Target, a PemK/MazF family toxin of a type II toxin-antitoxin system from Sphingomonas: MALTRGDVVLVAEGKPRPVVIIQSDSLPTPDAVLICPLTSFLIDAPIYRPTIGPSATNGLIVTSQLMLDRVTPARRTRIDRAIGRLSDPDMERLALALIVLLDLVG

Starting antibody Fv: VH: EVQLVESGGGLVQPGGSLRLSCAASGFKFKLTSFHWVRQAPGKGLEWVASIIVVLGRSYYADSVKGRFTISADTSKNTAYLQMNSLRAEDTAVYYCARTDIPTAPGDALDYWGQGTLVTVSS VL: DIQMTQSPSSLSASVGDRVTITCRASQSVDIMLAWYQQKPGKAPKLLIYSATKLASGVPSRFSGSRSGTDFTLTISSLQPEDFATYYCQQYFDYPFTFGQGTKVEIK

Here is the predicted structure of the unmutated complex.
């Protein structure tokens, strides 16, 4: 299965869970890919948990949050299927929040 | 304190060009998105363009694509709007606004400049 | 594009009145909605973001609510400084779009 940055995919770890592929397309890794989990359990943590609204494009059905404090590798064999893609504004929100979280600008 | 100061507005003939400036201070310029929003006389607000400074990505309203270019210069803490091929319908007050990523989540426009008037008339 | 339709276009009210302005999105914008206040000759000022959250320094008489694609700005007791034009704005997807505005005038 071809996976690109910004894909919303289901990971098969018991109950299927939505995650976003965040790995750069130009830096592929063979066994695993970096992902950001999505959750529908909302908290007031805007930098660590940016809100993503559901759309037909992203394949989400409820208001969700990116769990930027839980970025992790996922084995490619555990990725079930793509259900959509993040919009451009949502990818920007993800990227900016990671930059702030990781202090990449100083 | 946060400041956004627009300049560069004025009277221009149709087909002409202007460059608007938005000088920013009091916050981390790179961690900010800048937006131009215009308001024609007696009319409502219209989003024109946005730039996400650290990502170098820009977005435009369809009415200005190919004619306007938003940019940012981090060495001068200034965002710009280059407006080419101006038309009468571009006549408006142009506001610079920001979204401050570290303090306000989302893309809400939490600070606005005072605006600069652009008049396109023969 | 996502169209934002405000109602009413204008209203007249007295100091102390409860004022309600509505904004309808042509499709889901989830909670990605802001409200702005603009006084004559001045720049807009952010009042509400994320549909319901008060911006810093905004009086508690202002509140926002959401029901599906319908959004409401409420001023619980109108003050003299609240006579202005109010705009909603979605930031769910590009192009970001504003409602046409609601002018609140003294009766």
């Amino acid at each position: 299965m071809a996976l690109t940055r910004g894909d919303v995919v289901l990971v098969a770890e018991g109950k299927p869970r939505p995650v976003v592929i965040i790995q750069s397309d130009s830096l592929p890794t063979p066994d695993a890919v970096l992902i950001c989990p999505l959750t529908s359990f909302l908290i007031d943590a805007p930098i660590y948990r940016p809100t993503i609204g559901p759309s037909a494009t992203n394949g989400l059905i409820v208001t969700s949050q990116l769990m930027l404090d839980r970025v992790t590798p996922a084995r490619r064999t555990r990725i079930d299927r793509a259900i959509g893609r993040l919009s451009d504004p949502d990818m920007e929100r993800l990227a900016l929040a990671l930059i702030v979280l990781l202090d990449l600008v100083g | 304190e946060v400041q956004l100061v627009e300049s560069g507005g004025g009277l221009v003939q149709p087909g002409g060009s202007l460059r608007l400036s938005c000088a920013a201070s009091g916050f981390k310029f790179k961690l900010t998105s800048f937006h131009w929003v215009r308001q024609a006389p007696g009319k409502g607000l219209e989003w024109v363009a946005s730039i996400i400074v650290v990502l170098g990505r820009s977005y435009y309203a369809d009415s200005v694509k190919g004619r306007f270019t938003i940019s940012a210069d981090t060495s001068k803490n200034t965002a710009y709007l280059q407006m080419n091929s101006l038309r009468a319908e571009d006549t408006a007050v142009y506001y610079c606004a920001r979204t401050d990523i570290p303090t306000a989540p989302g893309d809400a426009l939490d600070y606005w400049g005072q605006g600069t008037l652009v008049t396109v008339s023969s | 594009d996502i169209q934002m339709t405000q109602s009413p276009s204008s209203l007249s009210a007295s100091v102390g009145d409860r004022v309600t302005i509505t904004c309808r999105a042509s499709q889901s914008v989830d909670i990605m909605l802001a409200w702005y206040q603009q006084k004559p000759g001045k720049a807009p000022k952010l009042l509400i973001y994320s549909a319901t959250k008060l911006a810093s320094g905004v009086p508690s008489r202002f509140s926002g609510s959401r029901s599906g694609t319908d959004f409401t700005l409420t001023i619980s007791s109108l003050q003299p400084e609240d006579f202005a034009t109010y705009y909603c704005q979605q930031y769910f997807d590009y192009p970001f779009t504003f409602g046409q505005g609601t002018k609140v005038e003294i009766k």

The site combines a helical stretch from Pro89 to Val100 with loop residues around Asp44 to Gly53, Ser87 and Val105. Numbering runs sequentially along each chain; binder residues are marked VH or VL, and unmarked residues are the target's. All structures and effects are computed, and none is confirmed by experiment.

## Round 1

The substitutions are VH Leu31His + VH Ser33Asn. In CDR-H1, VH Leu31 rests against Val105 and VH Ser33 grazes Leu96. With these built in, the target is predicted to find the binder a looser partner. The variant has no reliable pose, but more polar groups may suit these aliphatic neighbours poorly.

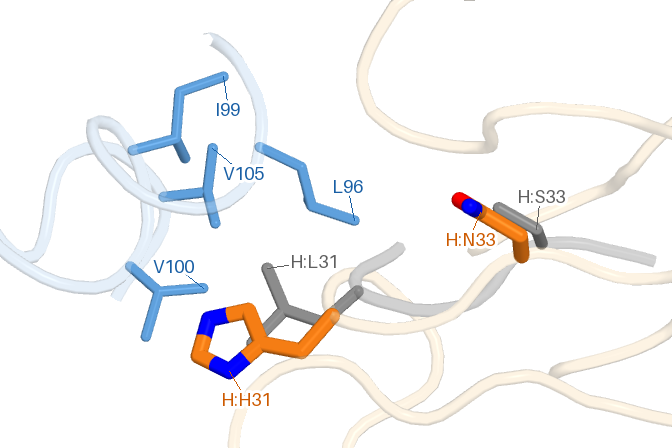
VH Leu31His + VH Ser33Asn near Leu96 and Val105, with old side chains gray, new ones orange and target residues blue. Dashes in these pictures mark polar contacts in a single prediction; only those that persist from model to model count as bonds in the text.

## Round 2

VH Leu31Phe + VL Tyr91Gly changes the Val105 contact and a CDR-L3 residue whose backbone hydrogen-bonds to Arg93. If tested, the pair should come out far behind the parent. Its placement is uncertain; phenylalanine may be too bulky, or glycine may loosen the loop.

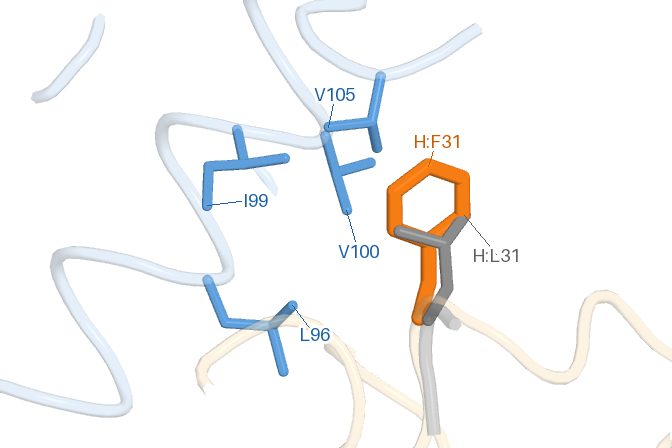
VH Leu31Phe with Leu96, Ile99, Val100 and Val105.

## Round 3

Next is VH Pro102Tyr + VL Tyr94Lys. The proline brushes Ile47, while VL Tyr94 lies against Pro89 and hydrogen-bonds to Glu92. Introduce both and the prediction is a steep decline in binding. No dependable pose emerges, so there is no sign that lysine can exploit the nearby acid.

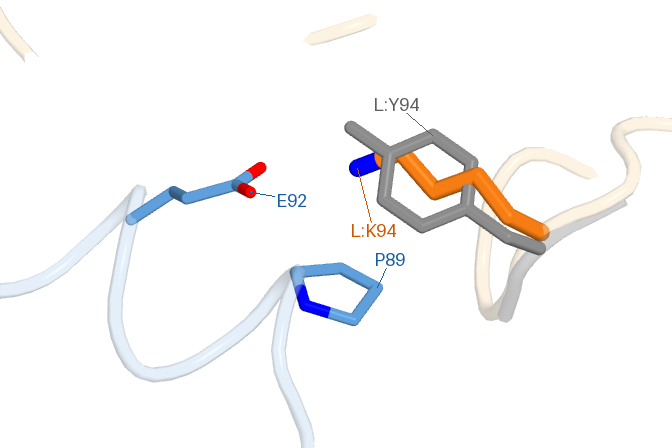
VL Tyr94Lys, overlaid on the parent's pose, with Pro89 and Glu92.

## Round 4

VL Phe92Tyr + VL Tyr94Thr alters the CDR-L3 rings that meet Gly53 and Ser55, and Pro89 and Glu92, respectively. The target is expected to find this a much looser partner. The pose is unresolved. Both variants lacking VL Tyr94 fare badly, hinting that this parent needs its ring or hydroxyl.

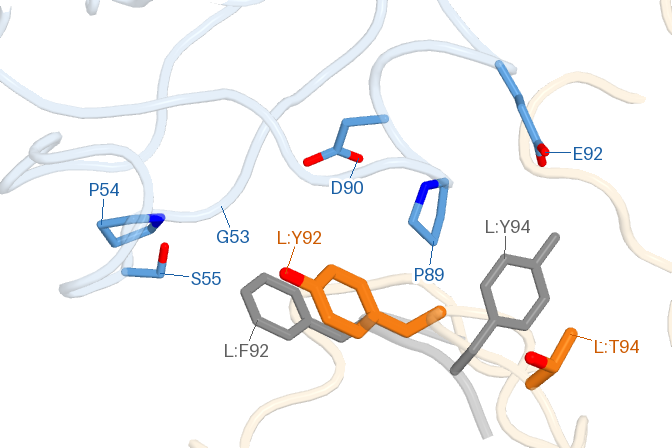
VL Phe92Tyr + VL Tyr94Thr with Gly53, Ser55, Pro89 and Glu92.

## Round 5

In VH Tyr59Phe + VL Lys53Ser, the tyrosine lies along Asp88 and Glu92, hydrogen-bonding to the latter, and the lysine pairs with Asp44. The variant is predicted to finish well behind the parent. It cannot be placed with confidence, but each substitution removes a partner for a target carboxylate, a plausible cost.

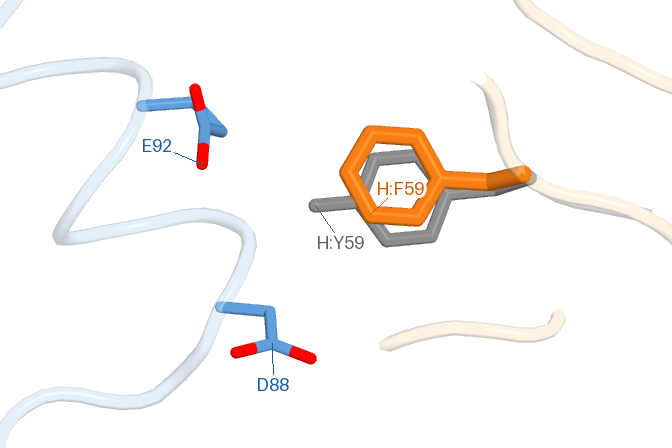
VH Tyr59Phe with Asp88 and Glu92.

## Round 6

VH Asp107Tyr + VL Met32Tyr replaces a CDR-H3 salt bridge to Arg93 and a CDR-L1 contact with Thr51. Introduce the two and modelled binding improves, making this the parent.

VH Tyr107 hydrogen-bonds to Glu92 and meets Leu96. VL Tyr32 bonds to the Thr51 backbone and lies against Arg93, and VH Arg57 gains a salt bridge to Glu92. Rings that both pack and hydrogen-bond seem to repay the lost charge pair, though their shares cannot be separated.

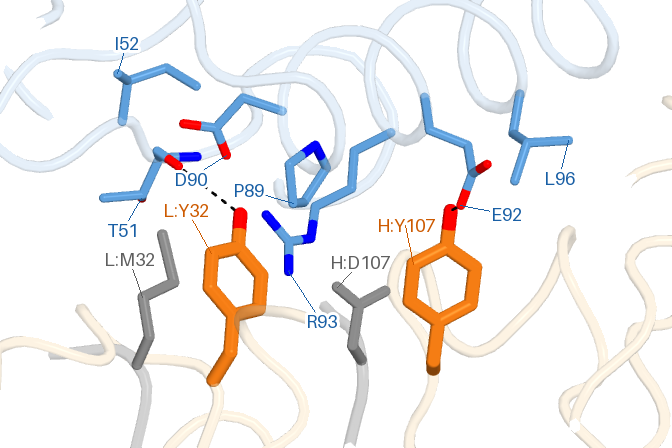
VH Asp107Tyr + VL Met32Tyr with Thr51, Glu92, Arg93 and Leu96.

## Round 7

The pair is VH Thr103Ser + VL Phe92Tyr. The threonine has no consistent contact, and the phenylalanine now bonds to Arg93 through its backbone. The target is predicted to find this a tighter partner, and both substitutions carry forward.

VH Ser103 only skims Ile47. VL Tyr92 keeps the backbone bond, packs against Pro89 and Arg93, and hydrogen-bonds to Ser87, making it the likelier contributor. Its poor showing in round 4 may reflect the accompanying substitution or the earlier parent.

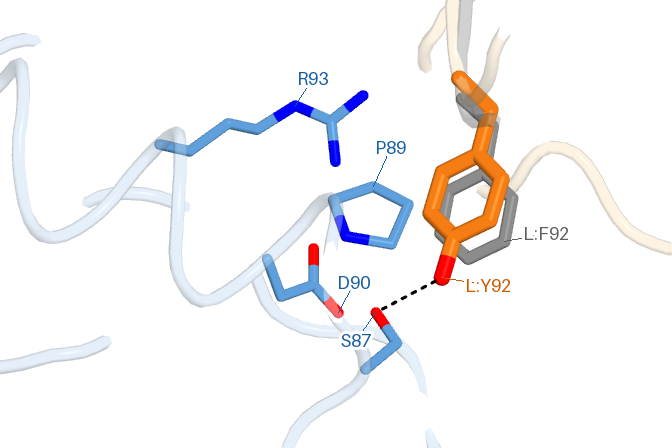
VL Phe92Tyr with Ser87, Pro89, Asp90 and Arg93.

## Round 8

VL Tyr32Phe + VL Tyr92Asn changes the tyrosines that flank Arg93 and bond to Thr51 and Ser87. In a test, this should fall far behind the parent. VL Phe32 still meets Arg93 but cannot bond to Thr51, and VL Asn92 hardly reaches Pro89 or Arg93. Lost hydrogen bonds and thinner packing probably both count.

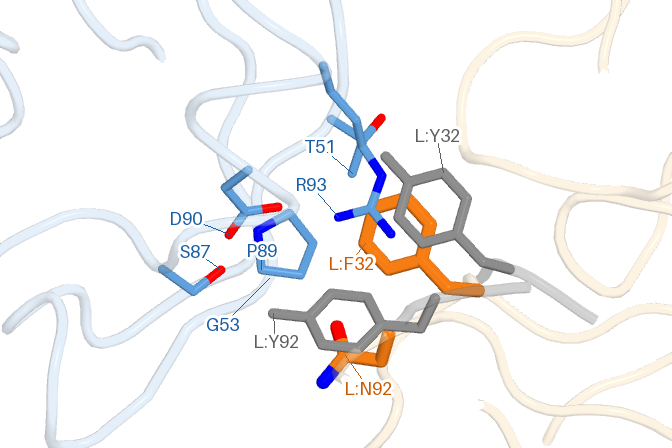
VL Tyr32Phe + VL Tyr92Asn with Thr51, Ser87, Pro89 and Arg93.

## Round 9

VL Tyr32Glu + VL Asp93Thr exchanges the ring spanning Thr51 and Arg93, and an aspartate resting on Pro89. Make these changes and predicted binding drops sharply. With no trustworthy pose, it is only an inference that an acid near Arg93 cannot replace the tyrosine.

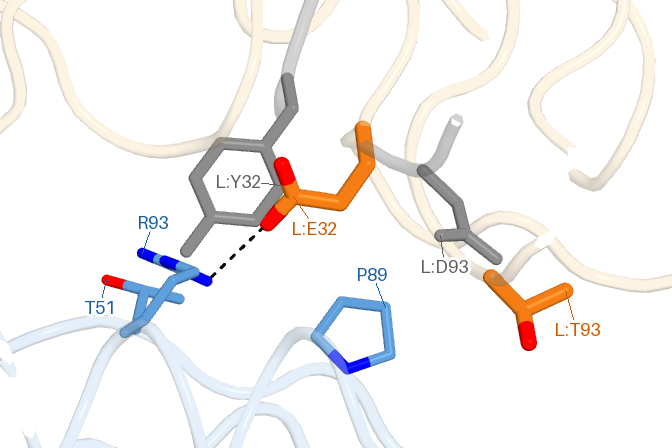
VL Tyr32Glu + VL Asp93Thr with Thr51, Pro89 and Arg93.

## Round 10

In VH Leu31Ile + VH Tyr107Leu, the old leucine touches Val105 and the tyrosine lies against Arg93 and Leu96. The expected result is a looser partner for the target. VH Ile31 retains its contact, whereas VH Leu107 makes no lasting one, suggesting that leucine lacks the ring's reach.

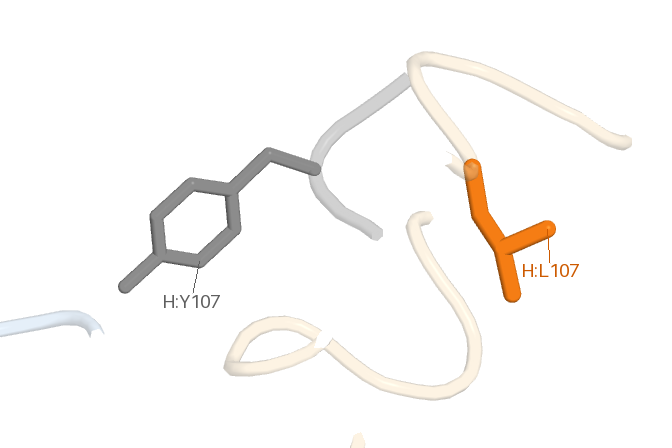
VH Tyr107Leu, with the parent overlaid on the new pose and no target residue near enough to draw.

## Round 11

VH Ile101Phe + VH Pro102Ser changes CDR-H3 neighbours, the first touching Leu96 and the second grazing Ile47 and Val100. The variant is predicted to come out ahead and becomes the parent.

Both new residues touch what the old ones did, so direct contacts explain little. Elsewhere, VH Tyr107 gains a hydrogen bond to the Arg93 backbone and VL Tyr32 also bonds to Arg93, while VL Tyr91 loses its bond. The loop may settle differently.

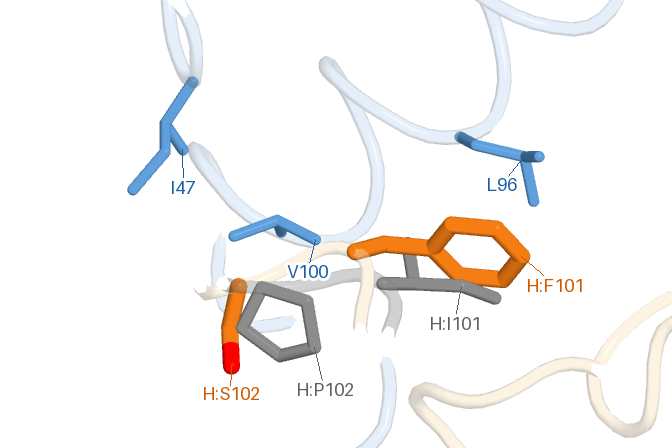
VH Ile101Phe + VH Pro102Ser with Ile47, Leu96 and Val100.

## Round 12

VH Arg57Tyr + VL Tyr32Leu replaces the CDR-H2 salt bridge to Glu92 and the tyrosine bonded to Thr51 and Arg93. Introduce them and computed binding declines steeply. VH Tyr57 scarcely meets Glu92, and VL Leu32 keeps only packing against Arg93. Packing alone seems a poor substitute for these polar links.

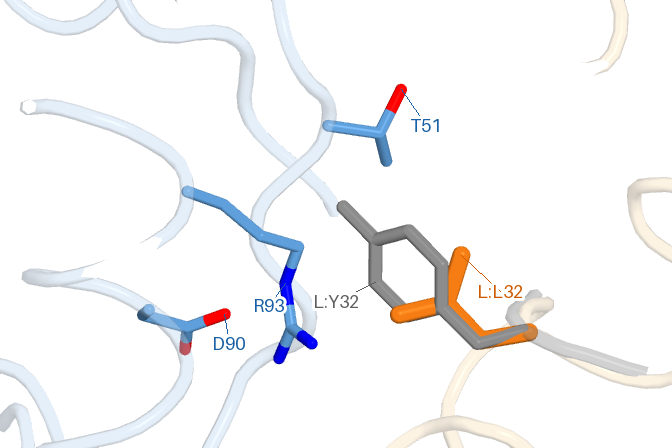
VL Tyr32Leu with Thr51, Asp90 and Arg93.

## Round 13

VL Tyr32Phe + VL Tyr92Asp revisits the rings around Arg93, which also reach Thr51, Ser87 and Pro89. The target should find this a looser partner, by prediction. VL Phe32 packs without hydrogen bonds. VL Asp92 forms a salt bridge with Arg93 but gives up the Ser87 and Pro89 contacts and sits near Asp90, where repulsion may offset the attraction.

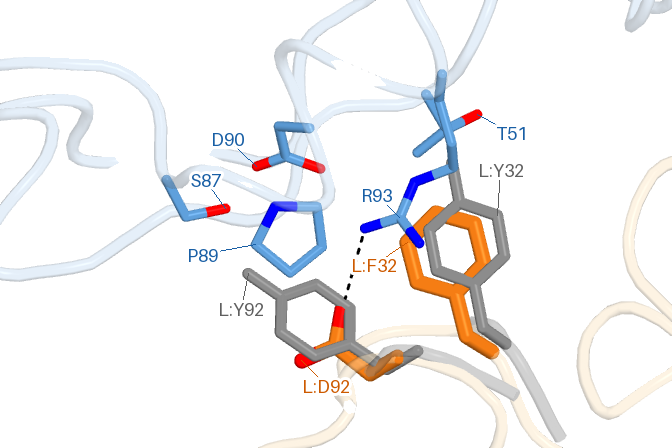
VL Tyr32Phe + VL Tyr92Asp with Thr51, Ser87, Asp90 and Arg93.

## Round 14

In VH Ser102Tyr + VL Tyr91Glu, the serine skims Ile47 and Val100, and the tyrosine lightly touches Arg93. If tested, the pair is expected to trail the parent. VH Tyr102 packs against Val100, but VL Glu91 forms no salt bridge. VH Tyr107 shifts from Arg93 to Glu92 and VL Tyr32 loses its Arg93 bond, which may outweigh the added packing.

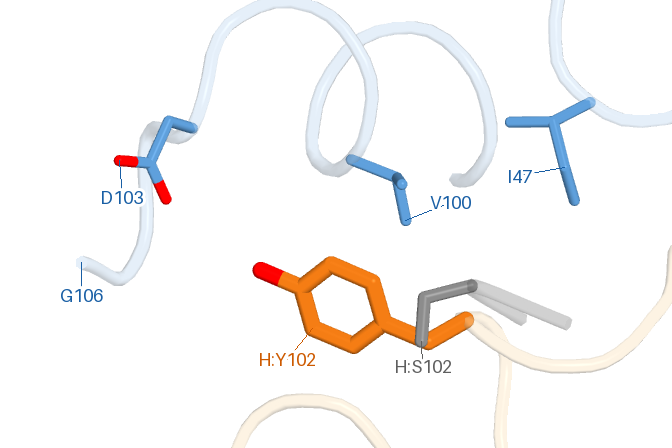
VH Ser102Tyr with Ile47, Val100, Asp103 and Gly106.

## Round 15

VH Ala104Pro + VL Asp30Thr changes an alanine brushing Pro46 and Ile47 and an aspartate bonded to the Gly53 backbone. Introduce both and predicted binding improves, giving a new parent.

VH Pro104 settles against Ile47, and VL Thr30 trades the hydrogen bond for packing on Gly53. VH Ser102 now meets Val100, and VL Tyr92 adds a bond to Asp90. Proline may stiffen CDR-H3 while adding nonpolar contact, though neither substitution is tested alone.

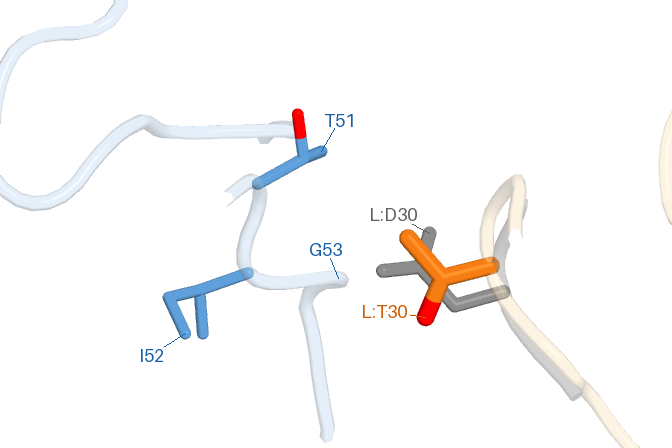
VL Asp30Thr with Thr51, Ile52 and Gly53.

## Round 16

In VH Phe101Tyr + VL Tyr32Asp, the phenylalanine covers Leu96 and Val100, and the tyrosine bridges Thr51 and Arg93. The model makes this a far looser partner for the target. VH Tyr101 keeps its packing. VL Asp32 pairs with Arg93 but loses Thr51, and the contacts of VH Pro104 with Ile47 and VH Tyr107 with the Arg93 backbone also go. Every variant replacing VL Tyr32 falls behind, suggesting that both ring and hydroxyl matter.

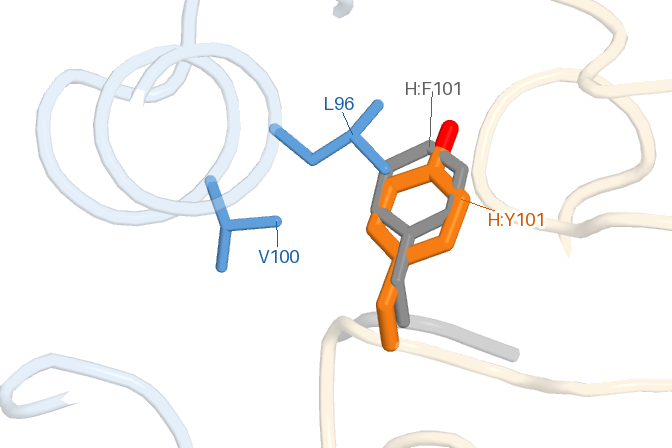
VH Phe101Tyr with Leu96 and Val100.

## The best design

The round 15 design is predicted to bind far better than the start, with a confidently modelled interface. It carries VH Ile101Phe + Pro102Ser + Thr103Ser + Ala104Pro + Asp107Tyr and VL Asp30Thr + Met32Tyr + Phe92Tyr.

Final sequence: VH: EVQLVESGGGLVQPGGSLRLSCAASGFKFKLTSFHWVRQAPGKGLEWVASIIVVLGRSYYADSVKGRFTISADTSKNTAYLQMNSLRAEDTAVYYCARTDFSSPPGYALDYWGQGTLVTVSS VL: DIQMTQSPSSLSASVGDRVTITCRASQSVTIYLAWYQQKPGKAPKLLIYSATKLASGVPSRFSGSRSGTDFTLTISSLQPEDFATYYCQQYYDYPFTFGQGTKVEIK

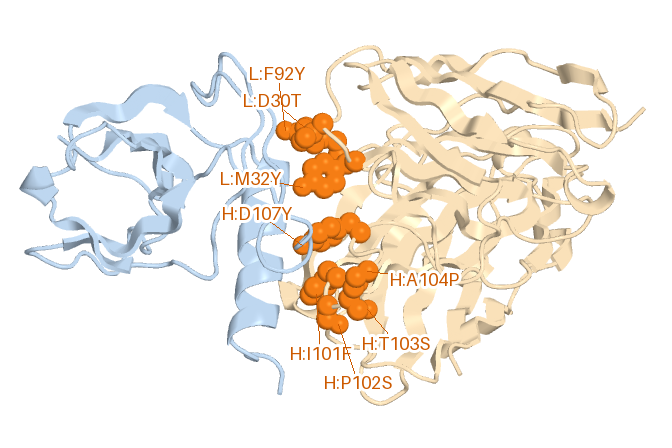
The final complex, target pale blue and binder pale orange, with side chains that differ from the start as orange spheres.

## What this target wants

The predictions favor tyrosines around Arg93, at VL 32, VL 92 and VH 107. Their rings pack against the arginine, and they hydrogen-bond to the Thr51 backbone, to Ser87 and Asp90, and to the Arg93 backbone, respectively. Target acids are best left with their partners: VH Arg57 and VH Tyr59 for Glu92, and VL Lys53 for Asp44.

The nonpolar surface of Leu96, Ile99, Val100 and Val105 suits VH Phe101 and the aliphatic VH Leu31, Ile52, Val54 and Leu55. Ile47 suits VH Pro104, with small serines at VH 102 and 103.

Because substitutions come in pairs, individual preferences remain inferences. The predictions disfavor trading the three tyrosines for acids or purely nonpolar side chains, even where a salt bridge to Arg93 results. They also argue against tyrosine at VH 102, histidine or phenylalanine at VH 31 and, at least in the starting design, removing VL Tyr94.